The target is a DUF1024 family protein from Staphylococcus.

Target sequence: MENVRKEVVNKGKALVDVAHYGGELKGYRKVIDLICSKMDDAQDETYGILGDLLDLVSDNYNQVNILEEKANKQLNDILDKKITSSDECLATESDNA

Starting minibinder: RRRRRRARALARIFLKAVEDGAAGSSFVQRLLRRMKPRDYREIARMARAAGSEEAVRLVRRFRRRL

Computed backbone of the complex, before any changes:
Amino acid sequence: MENVRKEVVNKGKALVDVAHYGGELKGYRKVIDLICSKMDDAQDETYGILGDLLDLVSDNYNQVNILEEKANKQLNDILDKKITSSDECLATESDNA
Amino acid sequence: RRRRRRARALARIFLKAVEDGAAGSSFVQRLLRRMKPRDYREIARMARAAGSEEAVRLVRRFRRRL
């Protein structure tokens, strides 16, 4: 009972994290696209500033992507564990029944 | 160098976009335009390491047009 409750909470956290980071990545993608679009028409100082901004946003994107990949791995691990745990639970119930 | 670091960072974003199914988007084309031709071998290597055949094909196709 308590282990099942804890497992549900952990799955919920992993799902929330995946959705949260996924949303951030989509937002960063739009900003990166905008910056690149503006760089096509930029010159001299403006080009350099946009390039610096692109570097910063790209680094942030890749940091969030690492977190998103980690959250996805955690979710997949929980799902694999749940399948195994479910089999054990069913086997235990059968034995008792 | 800053150019090489930027190219690697953009390559990772490119690979993620392809993985997410956005390979045909204007975003992916814009990313490829920001990458310099001399970096395309590195980017293709990263795509192969990620196991993305679609990304490898895109980089090769874009290289030929440059």

Everything said here about structures and binding comes from computational prediction, not measurement.

Introduced into the starting design, R2->T produces no net change in predicted binding. R2, on the binder's first helix, forms a salt bridge with target D52, while threonine makes no lasting contact. That bridge seems dispensable, but the parent sequence (the best design so far) stays unchanged.

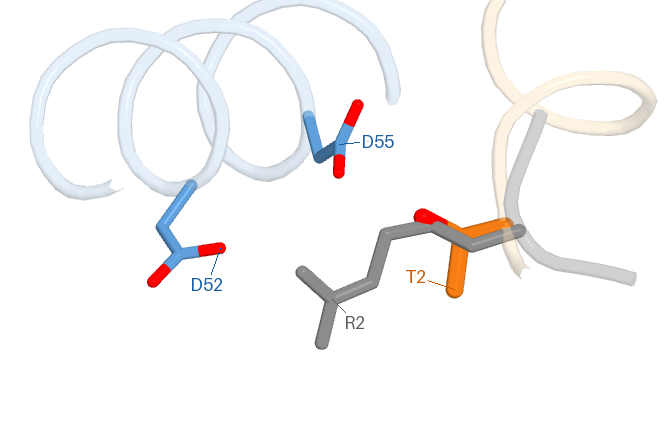
R2->T near target D52 and D55, with the old side chain in gray, the new one in orange and target residues in blue. The close-ups each come from a single predicted structure, whose polar contacts are dashed; the discussion ignores those that don't recur across predictions.

The K16->A/F27->Y variant loses a great deal of predicted affinity. In the parent, K16 on helix 1 lies against target Y61 and N65 and pairs with E68, while F27 on helix 2 rests on target R29, I32 and D33. The variant cannot be placed confidently on the target, and either swap could be responsible.

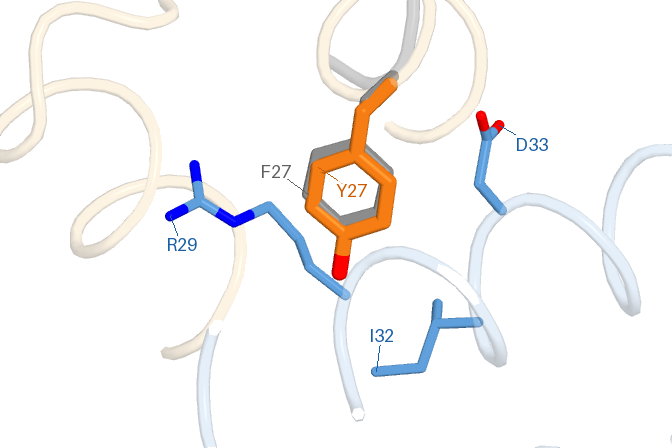
F27->Y laid onto the parent's pose, with target R29, I32 and D33.

In round 3, the F27->N variant's modelled binding underperforms the parent sequence. No reliable pose emerges, but a small polar amide is probably a poor substitute for a ring that covers target I32 and the neighboring side chains.

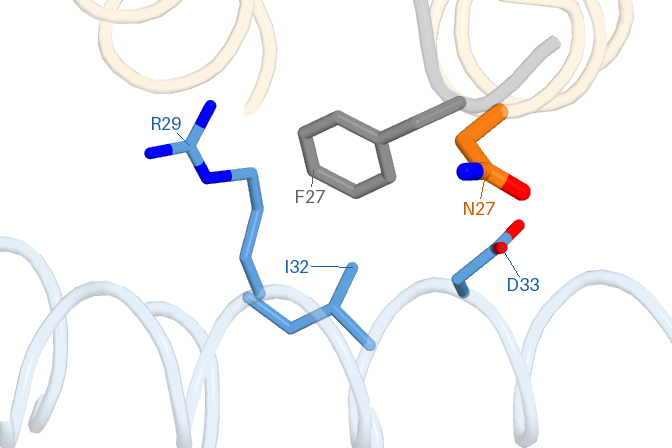
F27->N overlaid on the parent's pose beside target R29, I32 and D33.

The predicted effect of A17->V/F27->H is that binding gets weaker. Binder A17 only grazes target R29, so valine adds bulk at the interface's edge, while histidine makes the ring at 27 smaller and more polar. The pose is uncertain, and the two effects cannot be separated.

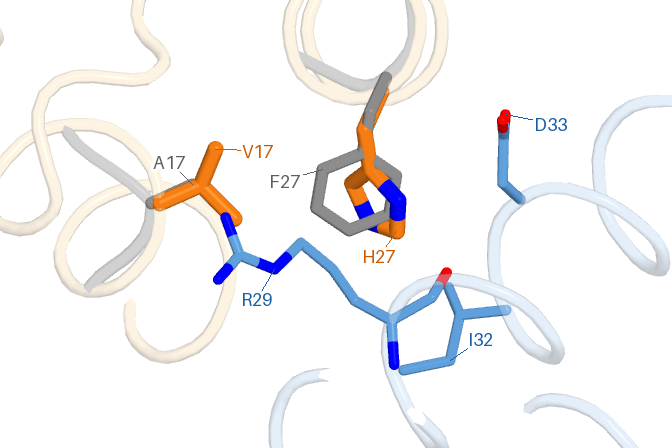
A17->V/F27->H on the parent's pose, with target R29, I32 and D33.

Introducing R34->E into the binder sharply lowers its predicted affinity. R34, on helix 2, lies along target C36 and M39, forms a salt bridge with D40 and hydrogen-bonds to Y47. The variant has no trustworthy pose, plausibly because glutamate gives up that reach and puts a negative charge near the target's acidic D40.

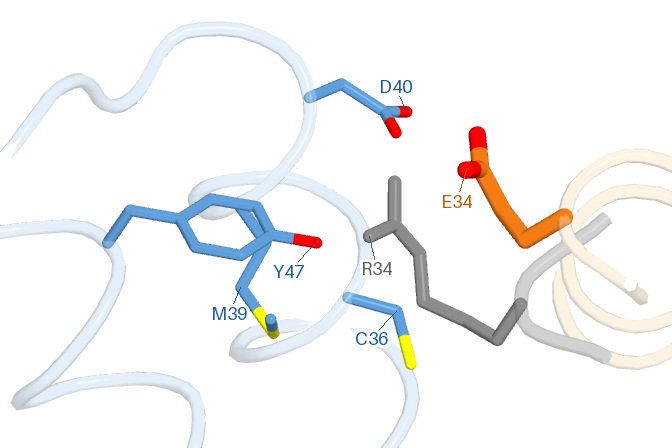
R34->E superimposed on the parent's pose, with target C36, M39, D40 and Y47.

In round 6, A9->F/K16->R produces a loss in modelled binding. Binder A9 hydrogen-bonds to target N62 through its backbone, so a phenyl ring might crowd that close approach. Arginine keeps the charge at 16 but changes its shape. Without a dependable pose, neither swap can be singled out.

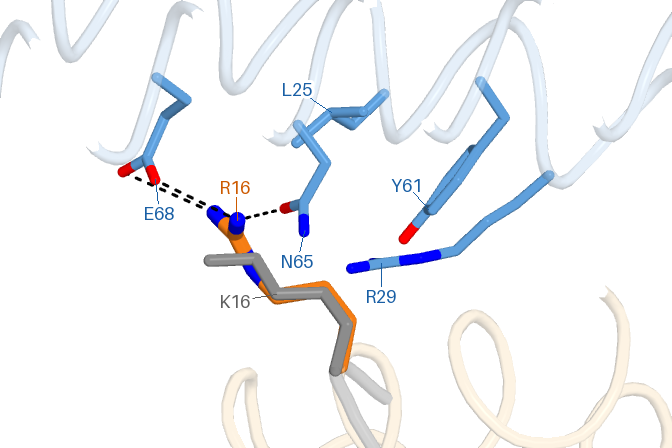
K16->R with target L25, R29, Y61, N65 and E68.

The A22->D variant gains a great deal of predicted affinity and becomes the parent sequence. A22, in the loop between the first two helices, has no stable target contact. Aspartate there forms a salt bridge with target R29, which gives up its bridge to binder D20. The loop apparently offers a better position from which to meet this arginine.

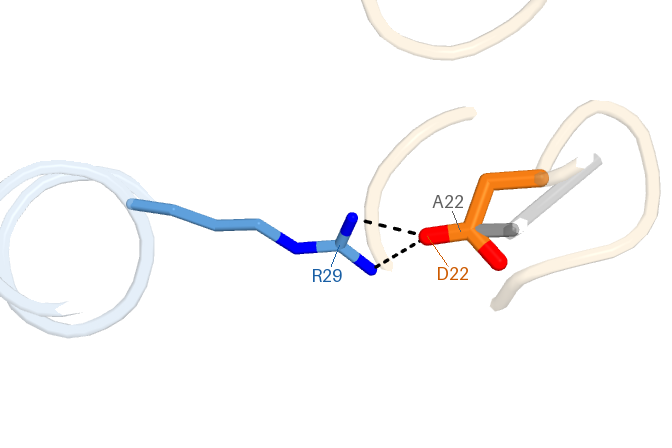
A22->D beside target R29.

The D20->R variant's computed binding outperforms the new parent, and this swap is carried forward too. Binder D20, on helix 1, has been left without a partner, whereas arginine reaches target E68. Binder K16 also leaves target Y61, gaining a hydrogen bond to N65 and a salt bridge with E69. Positive charge likely suits this acidic stretch of the target.

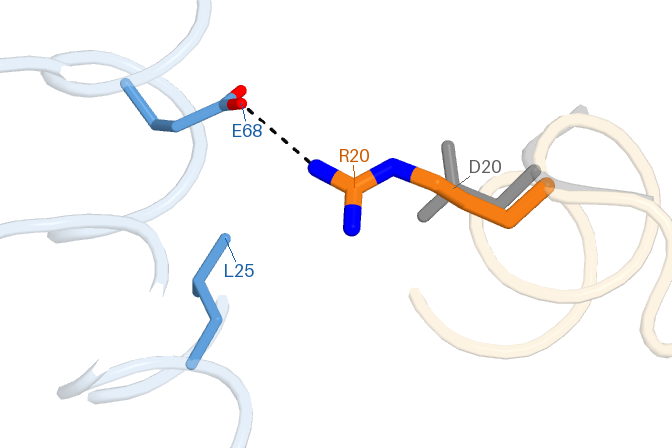
D20->R with target L25 and E68.

The expected effect of I13->V is that binding gets weaker. I13, on helix 1, sits against target S58 and Y61. Valine keeps Y61 but trades S58 for I32, and binder K16 returns to Y61. The shorter side chain probably fills this space less well.

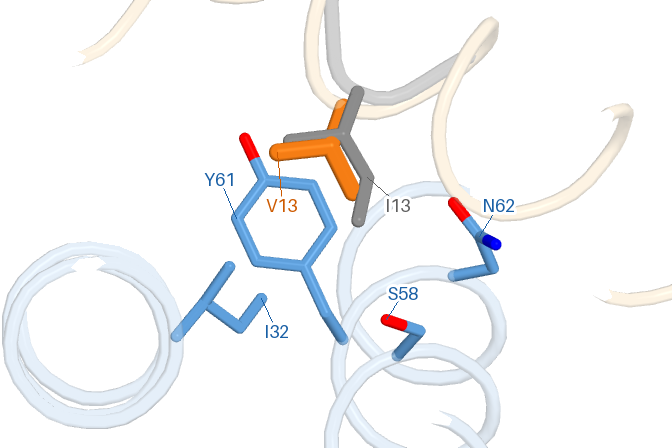
I13->V among target I32, S58, Y61 and N62.

Introducing K16->A into the binder greatly lowers its predicted affinity. Lysine's contacts with target N65, E68 and E69 all disappear, and alanine only brushes N62. The pose shifts as well: binder R5 moves from target D59 to D52, and binder R6 leaves target G51 for M39. Tested alone here, K16 looks like an anchor that keeps helix 1 in place.

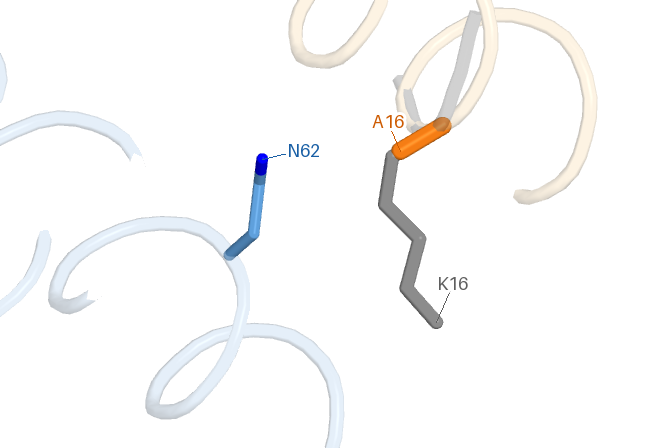
K16->A near target N62, with the old binder laid onto the new pose.

In round 11, D22->E produces a loss in predicted binding. Both acids form a salt bridge with target R29, so the contacts do not explain the difference. Glutamate's extra length and flexibility may make the pairing less favorable.

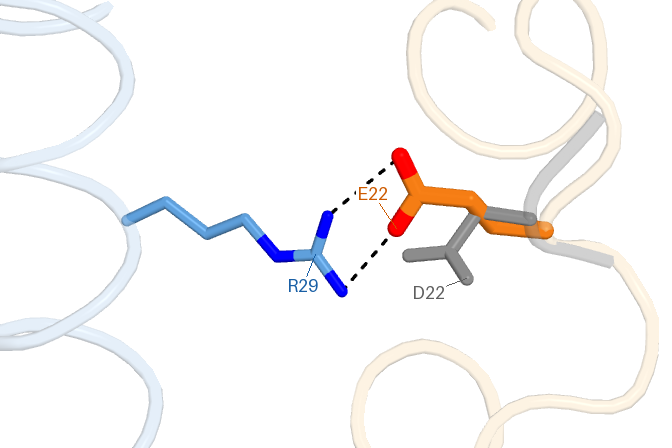
D22->E beside target R29.

The D22->N variant loses much of its modelled affinity. Asparagine is about the size of aspartate but neutral, and the bridge to target R29 vanishes. The binder shifts, with its R5 moving from target D59 to D52 and D55, and its R6 releasing target G51. Taken with the glutamate result, this suggests that charge matters most at 22 and length comes second.

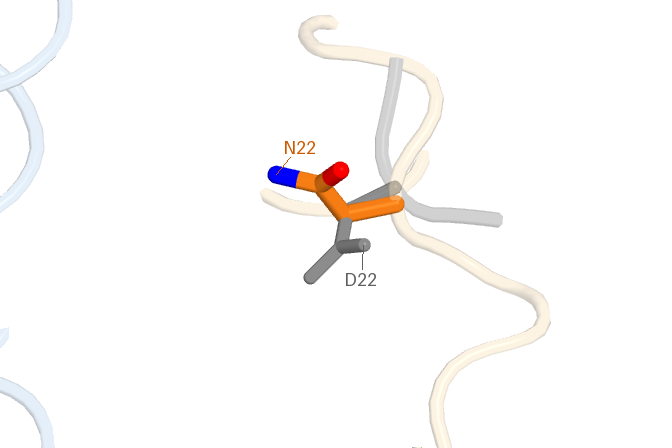
D22->N, with the old binder laid onto the new pose.

The A50->Q variant's predicted binding falls far below that of the parent sequence. A50, on helix 3, makes no lasting contact with the target, and the variant has no reliable pose. Interface contacts cannot account for this, though a larger side chain might disturb the binder's own fold.

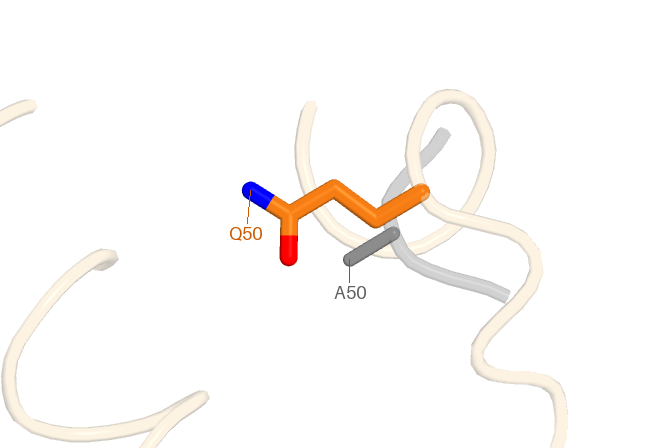
A50->Q overlaid on the parent's pose.

The computed effect of I13->V/K36->N is that binding gets weaker. Valine again trades target S58 for I32, and binder R5 loses its bridge to target D59. Binder position 36, in a loop, holds no steady contact as either residue. Since I13->V alone is already unfavorable, it may be enough to explain the loss.

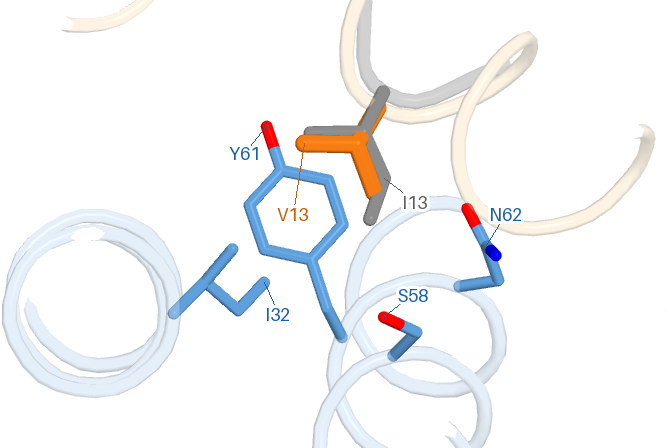
I13->V with target I32, S58, Y61 and N62.

Introducing R34->M into the binder lowers its predicted affinity. In the current parent, R34 touches target L54 in addition to C36, M39, D40 and Y47. Methionine keeps only C36 and M39, so it mimics part of arginine's greasy stem but supplies neither the salt bridge nor the hydrogen bond.

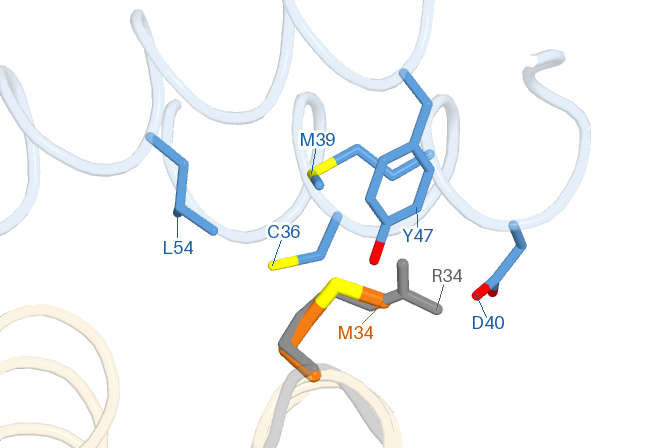
R34->M among target C36, M39, D40, Y47 and L54.

In round 16, R34->F produces a loss in modelled binding. Phenylalanine preserves the packing against target C36, M39 and L54, yet lacks the polar links to D40 and Y47. The three substitutions at 34 together suggest that arginine's charged tip matters, with neutral replacements costing less than a reversed charge.

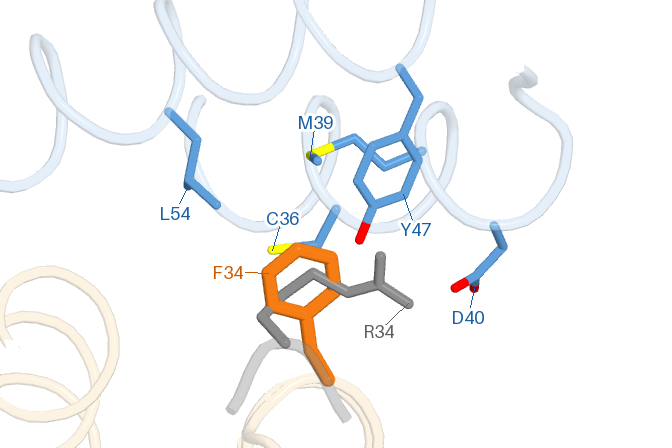
R34->F among target C36, M39, D40, Y47 and L54.

The R12->P/L66->Q variant gains predicted affinity and becomes the parent sequence. Proline at 12, in helix 1, rests against target N62 as arginine did, and the binder's C-terminal residue 66 has no stable target contact either way. Binder R5 loses its bridge to target D59. These contacts do not explain the gain, which is notable because proline usually strains a helix, and neither swap can take the credit alone.

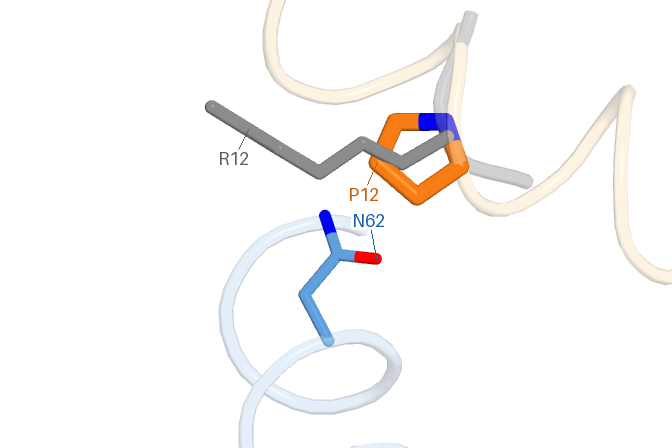
R12->P beside target N62.

The I13->A/R33->S variant's predicted binding underperforms that parent. Alanine keeps target Y61 but loses S58, and serine drops the salt bridge from binder R33, on helix 2, to target D40. Binder K16 and R34 also lose packing against target N65 and L54 respectively, although binder R5 regains target D59. Both swaps remove contacts, so either could contribute.

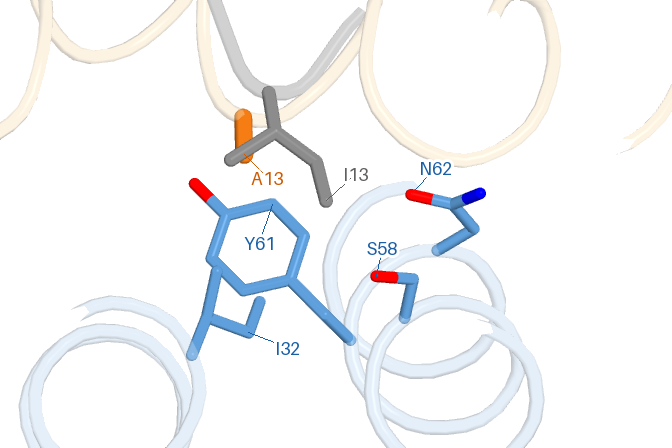
I13->A with target I32, S58, Y61 and N62.

The best design overall carries R12->P/D20->R/A22->D/L66->Q. It has a confidently modelled interface and is predicted to bind far better than the start.

Final sequence: RRRRRRARALAPIFLKAVERGDAGSSFVQRLLRRMKPRDYREIARMARAAGSEEAVRLVRRFRRRQ

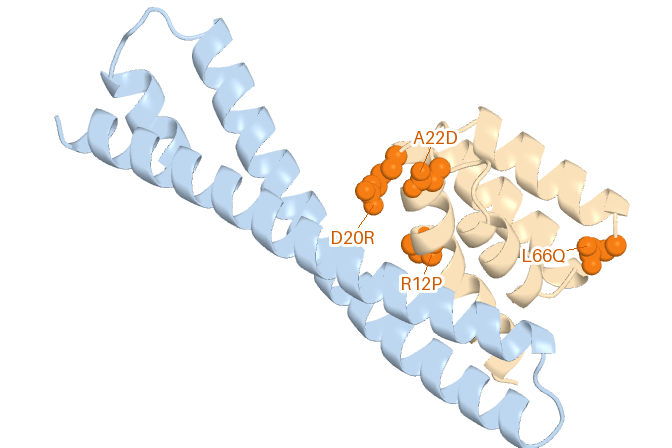
The final complex, with the target in pale blue, the binder in pale orange and side chains that differ from the start as orange spheres.

The predictions favor a binder that meets this helical, largely acidic surface with well-placed positive charges around a hydrophobic center. Lysine at binder position 16 serves target N65, E68 and E69, and arginine at 34 combines packing with a bridge to target D40. Binder R6, R30 and R33 pair with target D55, D33 and D40 respectively, though none is tested alone. Arginine is preferred over aspartate at 20, even if its bridge to target E68 does not persist in the final model. The target's basic R29 calls for the opposite charge, best supplied by a short aspartate at binder position 22.

In the center, the models favor isoleucine at 13 against target S58 and Y61, and phenylalanine at 27 over target I32, with binder L10 (never varied) resting on target L54. They argue against shrinking 13 or 16, putting a small polar residue at 27, neutralizing or lengthening 22, removing the positive charge at 34, and placing glutamine at 50, even though that position makes no steady contact with the target.